# Reading a nanobody interface on a plant peptidyl-prolyl isomerase

The starting design was a 125-residue nanobody that sat against a flowering-plant peptidyl-prolyl cis-trans isomerase mainly through CDR3. All structures and binding effects described here came from a prediction model, with nothing measured at the bench.

Target: MATRSTVARAVPLCLWLALGVATLTLPQAHAAEADADLTKITSKVFFDIQIDGKPEGRIVIGLFGKTVPKTAENFRALSTGEKGMGAYGEPLWYKGSTFHRIIPGFMIQGGDFVNHNGTGCDTIYGKDVFPDENFKLNHAEPGTISMANYGKDTNGCQFAITTVEGSKLPKKLDGVHVVFGKVVSGMDVVHKIEAQGQPSGVPKAKVLIADSGELPGSDEL

Starting design: EVQLVESGGGLVQAGGSLRLFCAASGFPNYKYIGAWLRQAPGKRREWVAYIITDTYINYADSVRDRFTISRDNAKNTVSLQMNSLKPEDTAIYFCAAKQLTPNLGDLDFEDYDHWGQGTQVTVSS

The two are predicted to dock like this:
């Protein structure tokens, strides 16, 4: 505040330039721009679901590749199978894997294409795990997709899709699990999967990702 | 059957160093978390350090910068280098392992599947 010009009249101004303009532009512009950038979908992938061998429909997942590019790219490539074989001789591909842990009122968890039982861990990066990229996004809505882990900086291939809104989650997930996507269609299929769960997490039926891939035209720069 | 065997404990003067070793055998082809915990007389067991991968390591605040955990996957061993030892580091040190099972919201590193018998570390003043 360098100038003490008496605001009388002649110059209410320029002085004012800085004061009035600064206060009007800073807070709202930053908030609006930040929100718009965080959930931009850069890729879409699909899972075709079977429950005990019966086709049940398709889940389409949008990935937040601007906000979490490394986490989103791992999931995208594991959905297409484009990276080929992993360190354990397995296809790096969610096709043929299951939802092995399903807890009604909480989430559905899958992505173990290594051991098919929740013990497997591999990534497209030549390592079993990679660091937490950031925690800019929260588990606010049903259909939020985040990385399963066994502690700080242990993201691998396993993921979960929440089935309830954030206020109803039985555990604190925000700041612990990296959010990288959301279900854009097929929440009815997610709830069919959820219905196969139990409080123990052990599913009552085999829930298979019978096919997975990337949908055309989902790349936005 | 999974077995963990600790070695390297002993008596050392304050300011000294010891290196603990944990040899693991009987693991299936699954990955595991390797950890060191300790229990001082009359106290509950407390976490000291864990190692998940060669590059992902964590320490309790009380030992950070003095202790170093490391792992040799070819030999299936986990080591704890303990430097600048203090009398309050006196405890039985346990090697522990937990099968890696990624979860959402159910992370508890203190529920280890396998434990060694422990090795005594005594730091004299």
């Amino acid at each position: 505040m360098a100038t003490r010009s008496t605001v009388a009249r002649a110059v209410p101004l320029c002085l004012w330039l800085a004061l009035g303009v600064a206060t009007l532009t800073l807070p709202q512009a930053h908030a609006a721009e930040a929100d718009a950038d965080l959930t931009k979908i850069t890729s879409k992938v699909f899972f075709d679901i079977q429950i005990d061998g019966k086709p049940e429909g398709r889940i389409v997942i949008g990935l937040f590749g601007k906000t979490v590019p490394k986490t989103a790219e791992n999931f995208r490539a594991l959905s297409t199978g484009e990276k080929g074989m992993g360190a354990y001789g397995e296809p790096l591909w969610y096709k043929g894997s299951t939802f092995h842990r399903i807890i009604p009122g909480f989430m559905i968890q899958g992505g173990d294409f290594v051991n098919h039982n929740g013990t497997g861990c591999d990534t497209i990066y030549g390592k079993d795990v990679f660091p937490d990229e950031n925690f800019k996004l929260n588990h606010a809505e049903p259909g939020t997709i985040s990385m399963a882990n066994y502690g700080k900086d242990t993201n691998g291939c396993q993921f979960a899709i929440t089935t309830v809104e954030g206020s109803k989650l039985p555990k604190k997930l925000d700041g612990v699990h990296v959010v990288f996507g959301k279900v854009v269609s097929g929440m009815d299929v997610v709830h069919k999967i959820e219905a196969q769960g139990q409080p123990s997490g052990v599913p009552k039926a085999k829930v298979l990702i019978a096919d997975s891939g990337e949908l055309p035209g989902s790349d936005e720069l | 059957e999974v077995q963990l065997v600790e070695s390297g404990g002993g008596l050392v003067q304050a300011g000294g160093s010891l290196r603990l070793f944990c040899a693991a055998s009987g693991f299936p082809n699954y990955k595991y978390i390797g950890a060191w915990l300790r229990q001082a007389p009359g106290k509950r067991r407390e976490w000291v350090a864990y190692i998940i991968t060669d590059t992902y390591i964590n320490y309790a605040d009380s030992v950070r910068d003095r202790f170093t955990i490391s792992r040799d996957n070819a030999k299936n061993t986990v080591s704890l280098q303990m430097n600048s030892l203090k009398p309050e580091d006196t405890a039985i040190y346990f090697c522990a392992a937990k099968q890696l099972t990624p979860n959402l919201g159910d992370l508890d590193f203190e529920d280890y599947d396998h434990w060694g018998q422990g090795t005594q570390v005594t730091v004299s003043s």

Numbering runs sequentially along each chain, without an antibody scheme. Binder L104 occupied a largely hydrophobic pocket formed by target F106, A148, A160, L173 and H177. Around it, the backbones of binder P102, N103 and G105 hydrogen-bonded to target Q109, N149 and H177, respectively. Binder I52, L100 and L107 gathered around target Y150, while binder K31 formed a salt bridge with target D128.

Each step mutated the template, meaning the best binder so far, and only an improvement replaced it.

## The pocket at position 104 and its surroundings

In step 1, incorporating Q to Y at position 99 and L to F at position 104 was predicted to reduce affinity. Q99 had rested on target T119 and L104 in the pocket, but the variant could not be placed reliably. Phenylalanine kept the hydrophobic character, so its larger, rigid ring may have been the problem, though Y99 could also have been responsible.

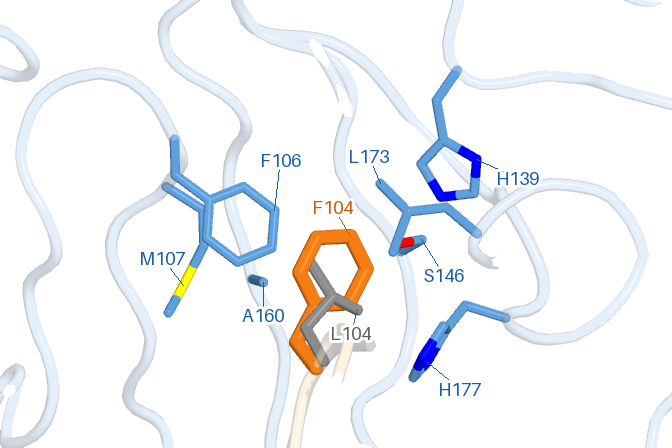
L to F at position 104 is shown among target F106, L173 and H177, with the old side chain gray, the new one orange and target residues blue. The close-ups each come from a single predicted structure, whose polar contacts are dashed; the discussion ignores those that don't recur across predictions.

Step 2 combined Y to F at position 30, I to L at 52, T to N at 55 and L to I at 100. Computed against the template, it was about flat for binding and was not kept. L52 and I100 still leaned on target Y150, and position 55 stayed off the interface. Binder position 30 lost its contact with target T119, and binder K31 stopped packing against target D128, suggesting that this CDR1 packing mattered little.

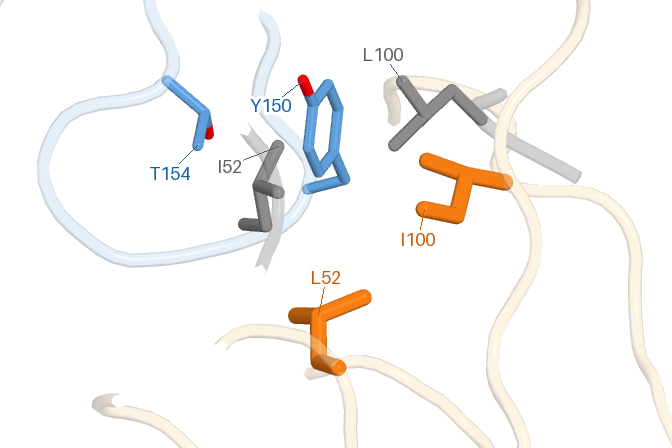
L to I at position 100 and I to L at 52 appear beside target Y150 and T154.

In step 3, I to T at position 33, Y to L at 56, T to S at 101 and L to N at 104 probably impaired binding, by the model's estimate. No dependable pose emerged. I33 and T101 had only grazed the target, and Y56 had lain against target D153. A polar amide in leucine's pocket is the likeliest explanation, since burying it costs hydration.

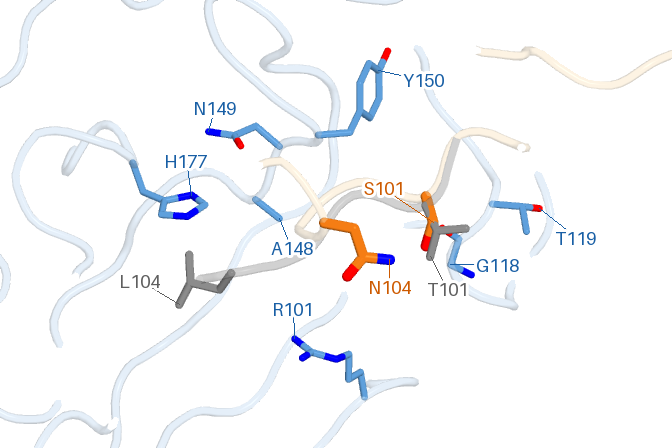
L to N at position 104 and T to S at 101 are overlaid on the earlier pose near target T119, A148 and H177.

## Position 105 and the pocket rim

With Q to S at position 99 and G to K at 105 in step 4, the modelled association seemed to deteriorate. The binder's placement became uncertain, so the old contacts with target T119 and H177 could not be followed. Glycine allows backbone shapes that other residues resist, and lysine may also have been unwelcome near target K171.

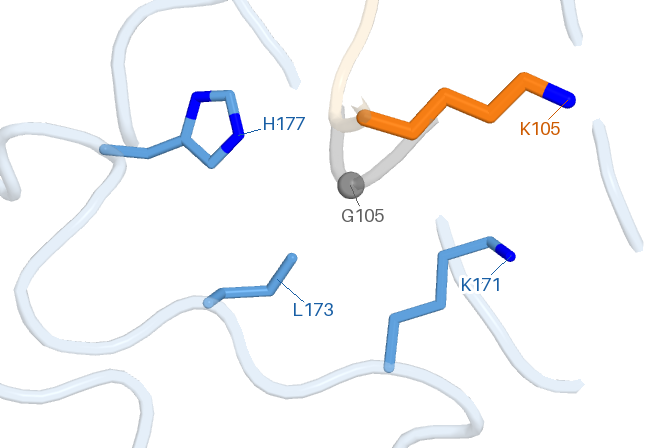
G to K at position 105 is drawn with target K171, L173 and H177.

In step 5, introducing I to P at position 52 and G to E at 105 lowered predicted binding, again without a trustworthy pose. Both charges had now fared badly at 105, hinting that the backbone bond to target H177 was best served by glycine. Proline could equally have distorted CDR2 where I52 had met target Y150.

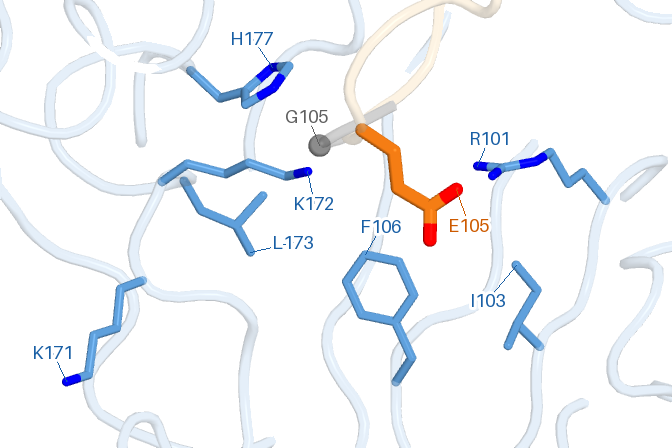
G to E at position 105 is shown near target F106, K172 and H177.

Here's what Y to F at position 56 and L to Y at 104 did in step 6: they lowered predicted affinity. The model settled on no clear arrangement. Position 56, beside target D153, lost only a hydroxyl, whereas the pocket residue gained both bulk and polarity, making Y104 the stronger suspect.

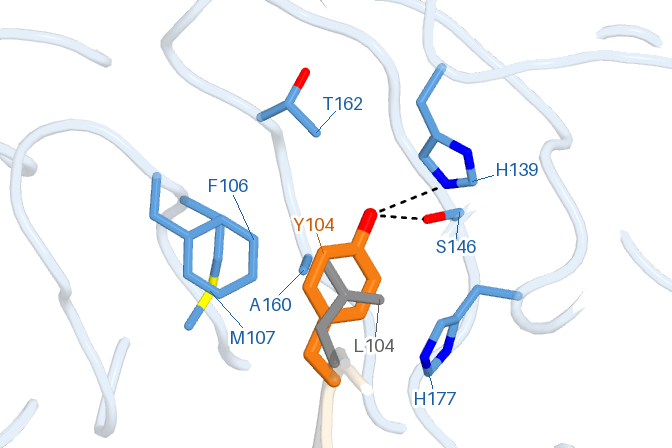
L to Y at position 104 appears among target F106, M107, A160 and H177.

## Around target Y150

In step 7, incorporating I to M at position 52, L to D at 100 and P to R at 102 was predicted to reduce affinity. All three original residues had touched target Y150, and the variant had no reliable placement. Putting charges into that nonpolar cluster may have disrupted it.

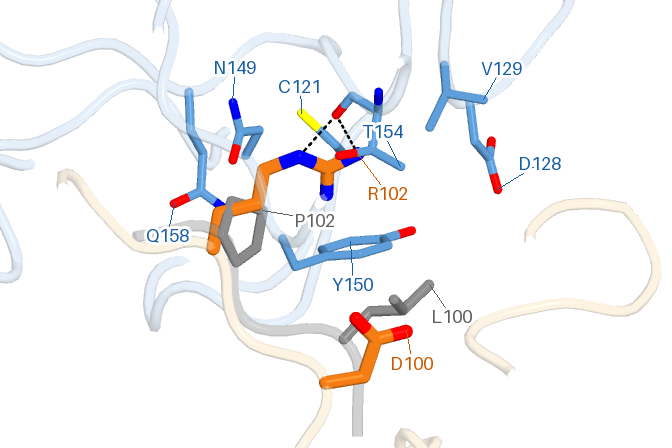
P to R at position 102 and L to D at 100 are drawn with target C121, Y150 and Q158.

Step 8 made I to W at position 52, T to L at 53 and L to W at 100, and the computed outcome against the template was negative for binding. T53 had made no lasting contact, while I52 and L100 had shared target Y150. Two tryptophans may have overcrowded that ring, but the pose was too uncertain to tell.

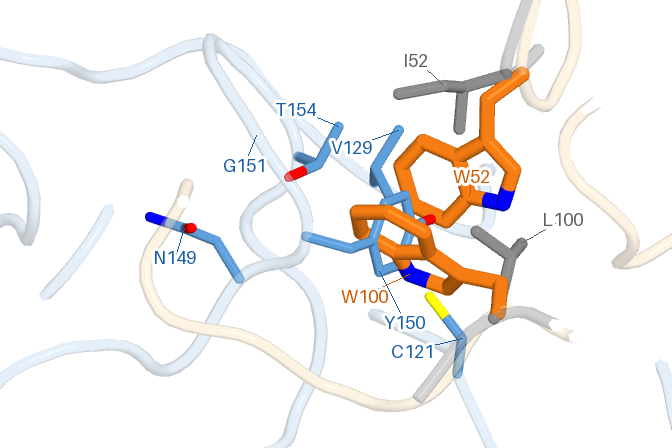
L to W at position 100 and I to W at 52 are overlaid on the earlier pose around target Y150 and G151.

In step 9, Y to D at position 56 and T to V at 101 probably improved binding, by the model's estimate. Y56 had lain against target D153, whereas the shorter D56 hydrogen-bonded to the backbone of target K152. V101 settled against target G118 and T119, which the similarly shaped but more polar threonine had only brushed. Either change could have helped, and both entered the template.

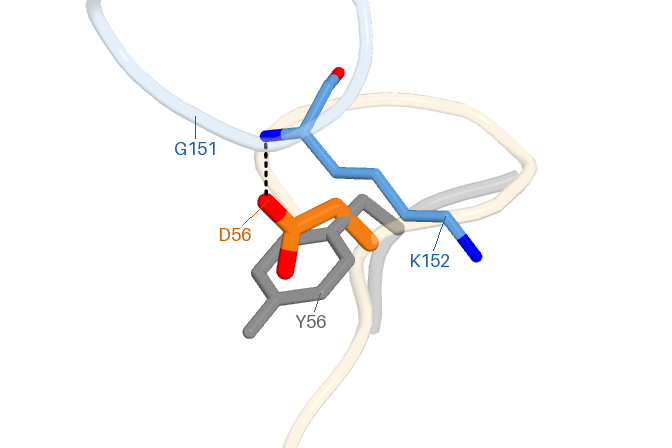
Y to D at position 56 is shown by target G151 and K152, with the old binder overlaid on the new pose.

## The middle of CDR3

With G to M at position 34, L to H at 100, P to Y at 102 and D to P at 106 in step 10, the modelled association seemed to improve. Y102 kept proline's contacts, reached target T119, C121 and V129, and added a backbone hydrogen bond to target G118. That made chemical sense, because tyrosine has both a broad ring and the backbone NH that proline lacks.

H100 stayed on target Y150, P106 grazed target K172, and M34 made no lasting contact. Binder N103 also switched from packing against target R101 to hydrogen-bonding with it. Y102 looked like the main contributor but was not tested alone. All four mutations were carried forward.

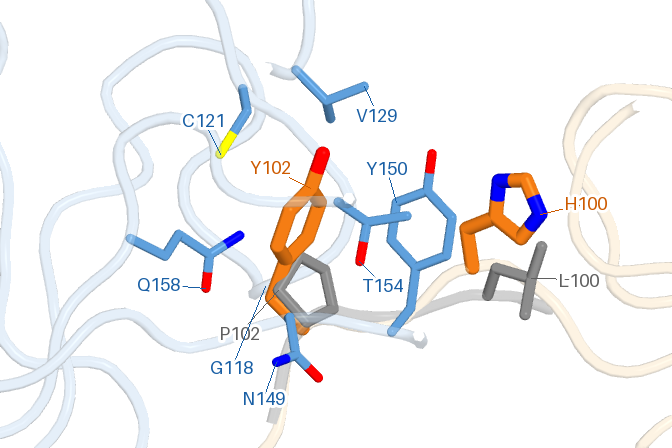
P to Y at position 102 and L to H at 100 appear with target G118, C121, V129 and Y150.

In step 11, introducing H to M at position 100, N to L at 103 and G to Y at 105 lowered predicted binding sharply. M100 still met target Y150. L103 kept its backbone bond to target N149 but could only pack against target R101, while Y105 kept its bond to target H177 and reached target P170. The lost polar contact or strain from replacing glycine may have outweighed that extra packing.

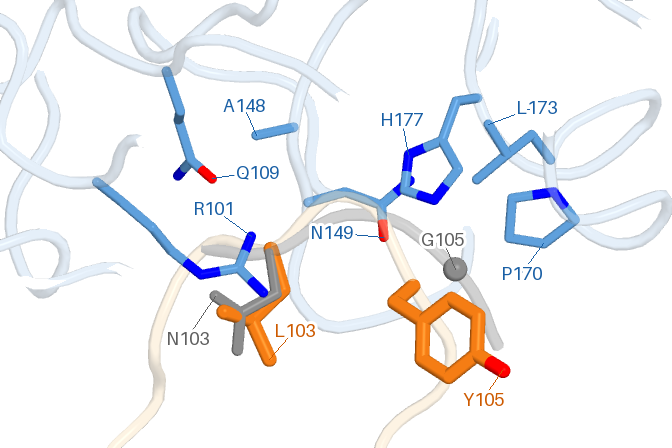
N to L at position 103 and G to Y at 105 are drawn with target R101, N149, P170 and H177.

Here's what D to E at position 56 and Y to N at 102 did in step 12: they lowered computed affinity. The longer E56 lost the bond to target K152 and brought its negative charge close to target D153. N102 retained both backbone bonds but let go of target T119, C121, V129 and Y150. Repulsion and lost packing were both plausible costs, despite a new contact between binder L107 and target G151.

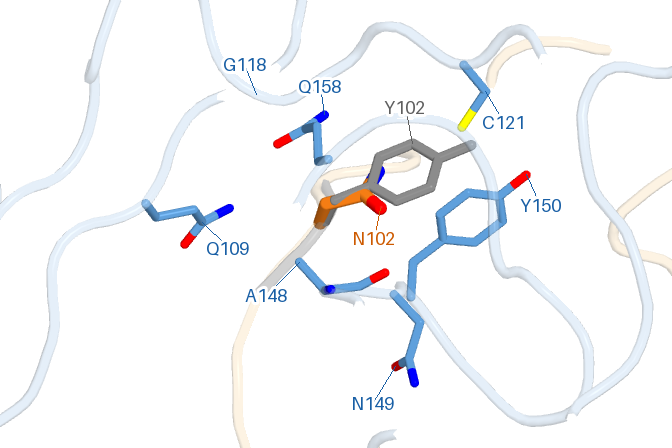
Y to N at position 102 is shown among target Q109, G118, C121 and Y150.

In step 13, incorporating H to R at position 100, V to T at 101, Y to F at 102 and N to I at 103 left predicted affinity about the same, so the template stayed. F102 reproduced tyrosine's contacts, suggesting that the ring mattered more than the hydroxyl. R100 added a hydrogen bond to target Y150, and T101 rested on target G118. I103 gave up the hydrogen bond to target R101 just as L103 had, which shifted suspicion for step 11 toward Y105.

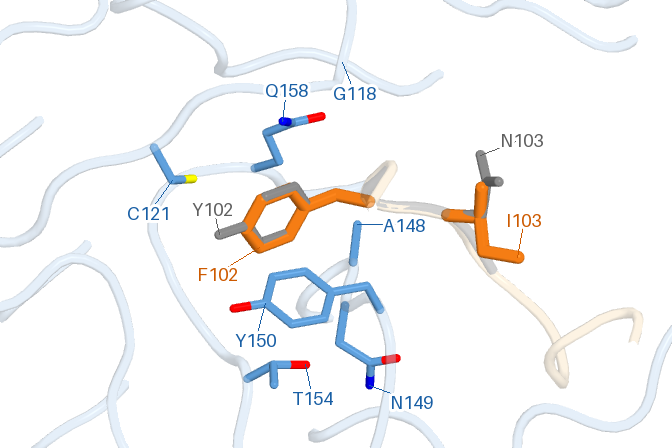
Y to F at position 102 and N to I at 103 appear beside target C121, N149 and Y150.

Step 14 made N to E at position 103, L to I at 107 and F to K at 109. Computed against the template, it was positive for binding, and all three were kept. E103 held the backbone bond to target N149 and packed against target R101 in place of hydrogen-bonding to it. An acid beside arginine may have helped electrostatically, although no salt bridge appeared. I107 loosened its contact with target Y150 and binder position 109 remained off the interface, so the contacts did not clearly explain the gain.

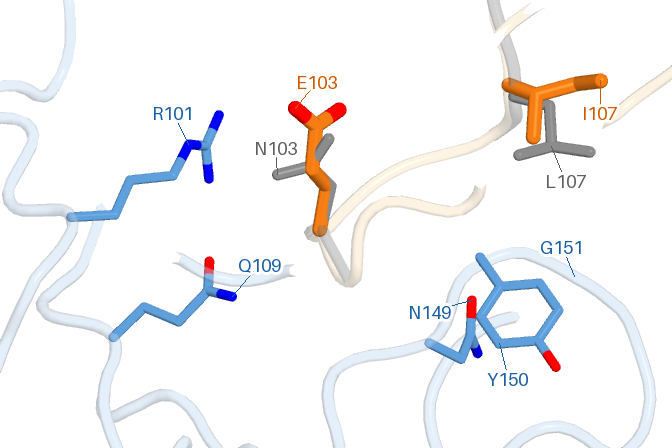
N to E at position 103 and L to I at 107 are drawn with target R101, N149 and Y150.

## Across CDR2 and CDR3

In step 15, D to R at position 56, Y to K at 102 and L to I at 104 probably impaired binding severely, according to the prediction. R56 lay against target G151 and K152 without aspartate's hydrogen bond. K102 bonded to the backbone of target T154 but lost target T119 and V129. I104, branched closer to its backbone than leucine, exchanged target H177 for M107 and Q109. Binder E103 gained a salt bridge to target R101 and binder H100 a hydrogen bond to target Y150, so added polar bonds apparently could not offset a poorer fit.

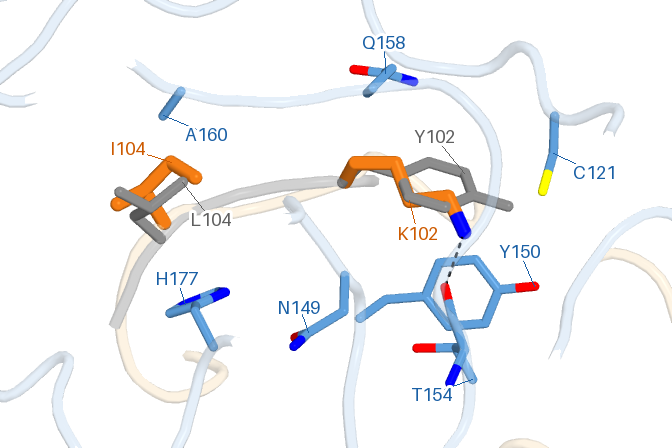
Y to K at position 102 and L to I at 104 are shown with target C121, T154, A160 and H177.

With I to W at position 52, H to I at 100 and P to D at 106 in step 16, the modelled association seemed to deteriorate badly. W52 and I100 both touched target Y150, but position 52 lost target G151, and binder D56 lost its hold on target K152. The bulky indole may have displaced CDR2. D106 only skimmed target K172 and V176, whereas proline had by then rested against K172 and may have stiffened the loop.

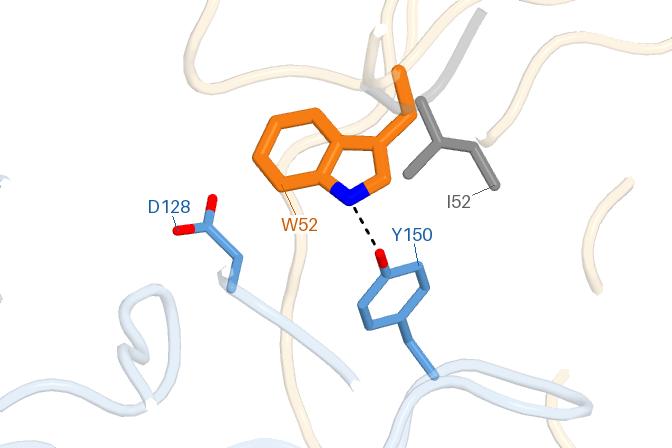
I to W at position 52 appears near target D128 and Y150, with the old binder overlaid on the new pose.

In step 17, introducing V to S at position 101, Y to H at 102, E to Y at 103 and G to Y at 105 greatly lowered predicted binding. S101 gained a hydrogen bond to the backbone of target G118, but the smaller H102 ring lost target T119 and V129. Y103 kept glutamate's contacts without its charge. Y105 reached target F106 and P170 while binder L104 lost target A148, perhaps because bulk at the rim shifted leucine in its pocket.

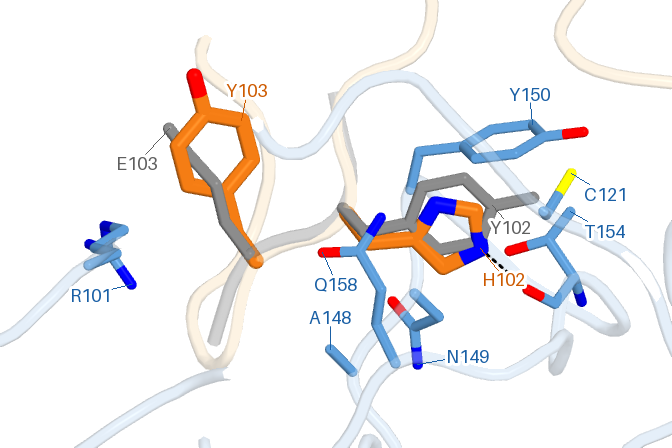
Y to H at position 102 and E to Y at 103 are drawn with target R101, C121, N149 and Y150.

## The whole interface

The best design was the template from step 14, carrying M34, D56, H100, V101, Y102, E103, P106, I107 and K109. Its predicted binding was far better than that of the starting design, with moderate confidence in the modelled interface.

Final design: EVQLVESGGGLVQAGGSLRLFCAASGFPNYKYIMAWLRQAPGKRREWVAYIITDTDINYADSVRDRFTISRDNAKNTVSLQMNSLKPEDTAIYFCAAKQHVYELGPIDKEDYDHWGQGTQVTVSS

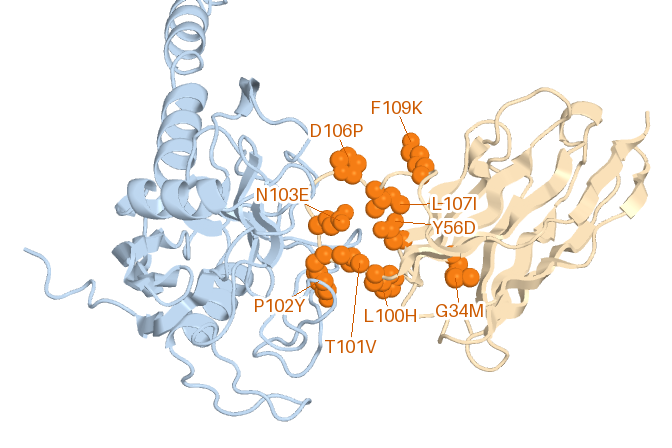
The final complex is shown with the target pale blue, the binder pale orange and side chains that differ from the start as orange spheres.

The predictions favored a CDR3 whose backbone bonded to target Q109, G118, N149 and H177, anchored by tyrosine or perhaps phenylalanine at binder position 102 and leucine at 104. Glycine was preferred at 105. Position 103 was more tolerant, with glutamate beside target R101 in the best design, and proline at 106 lay against target K172. The model also favored moderately sized side chains at binder 52 and 100 against target Y150, and a short aspartate at 56 that could reach the backbone of target K152.

Variants were predicted to fare worse whenever they replaced binder L104 or G105, put tryptophan at 52, or put a charged or smaller polar residue at 102. Because mutations always came in groups, these preferences remain inferences. Overall, the predictions favored preserving the fit of the two anchors over collecting extra contacts around them.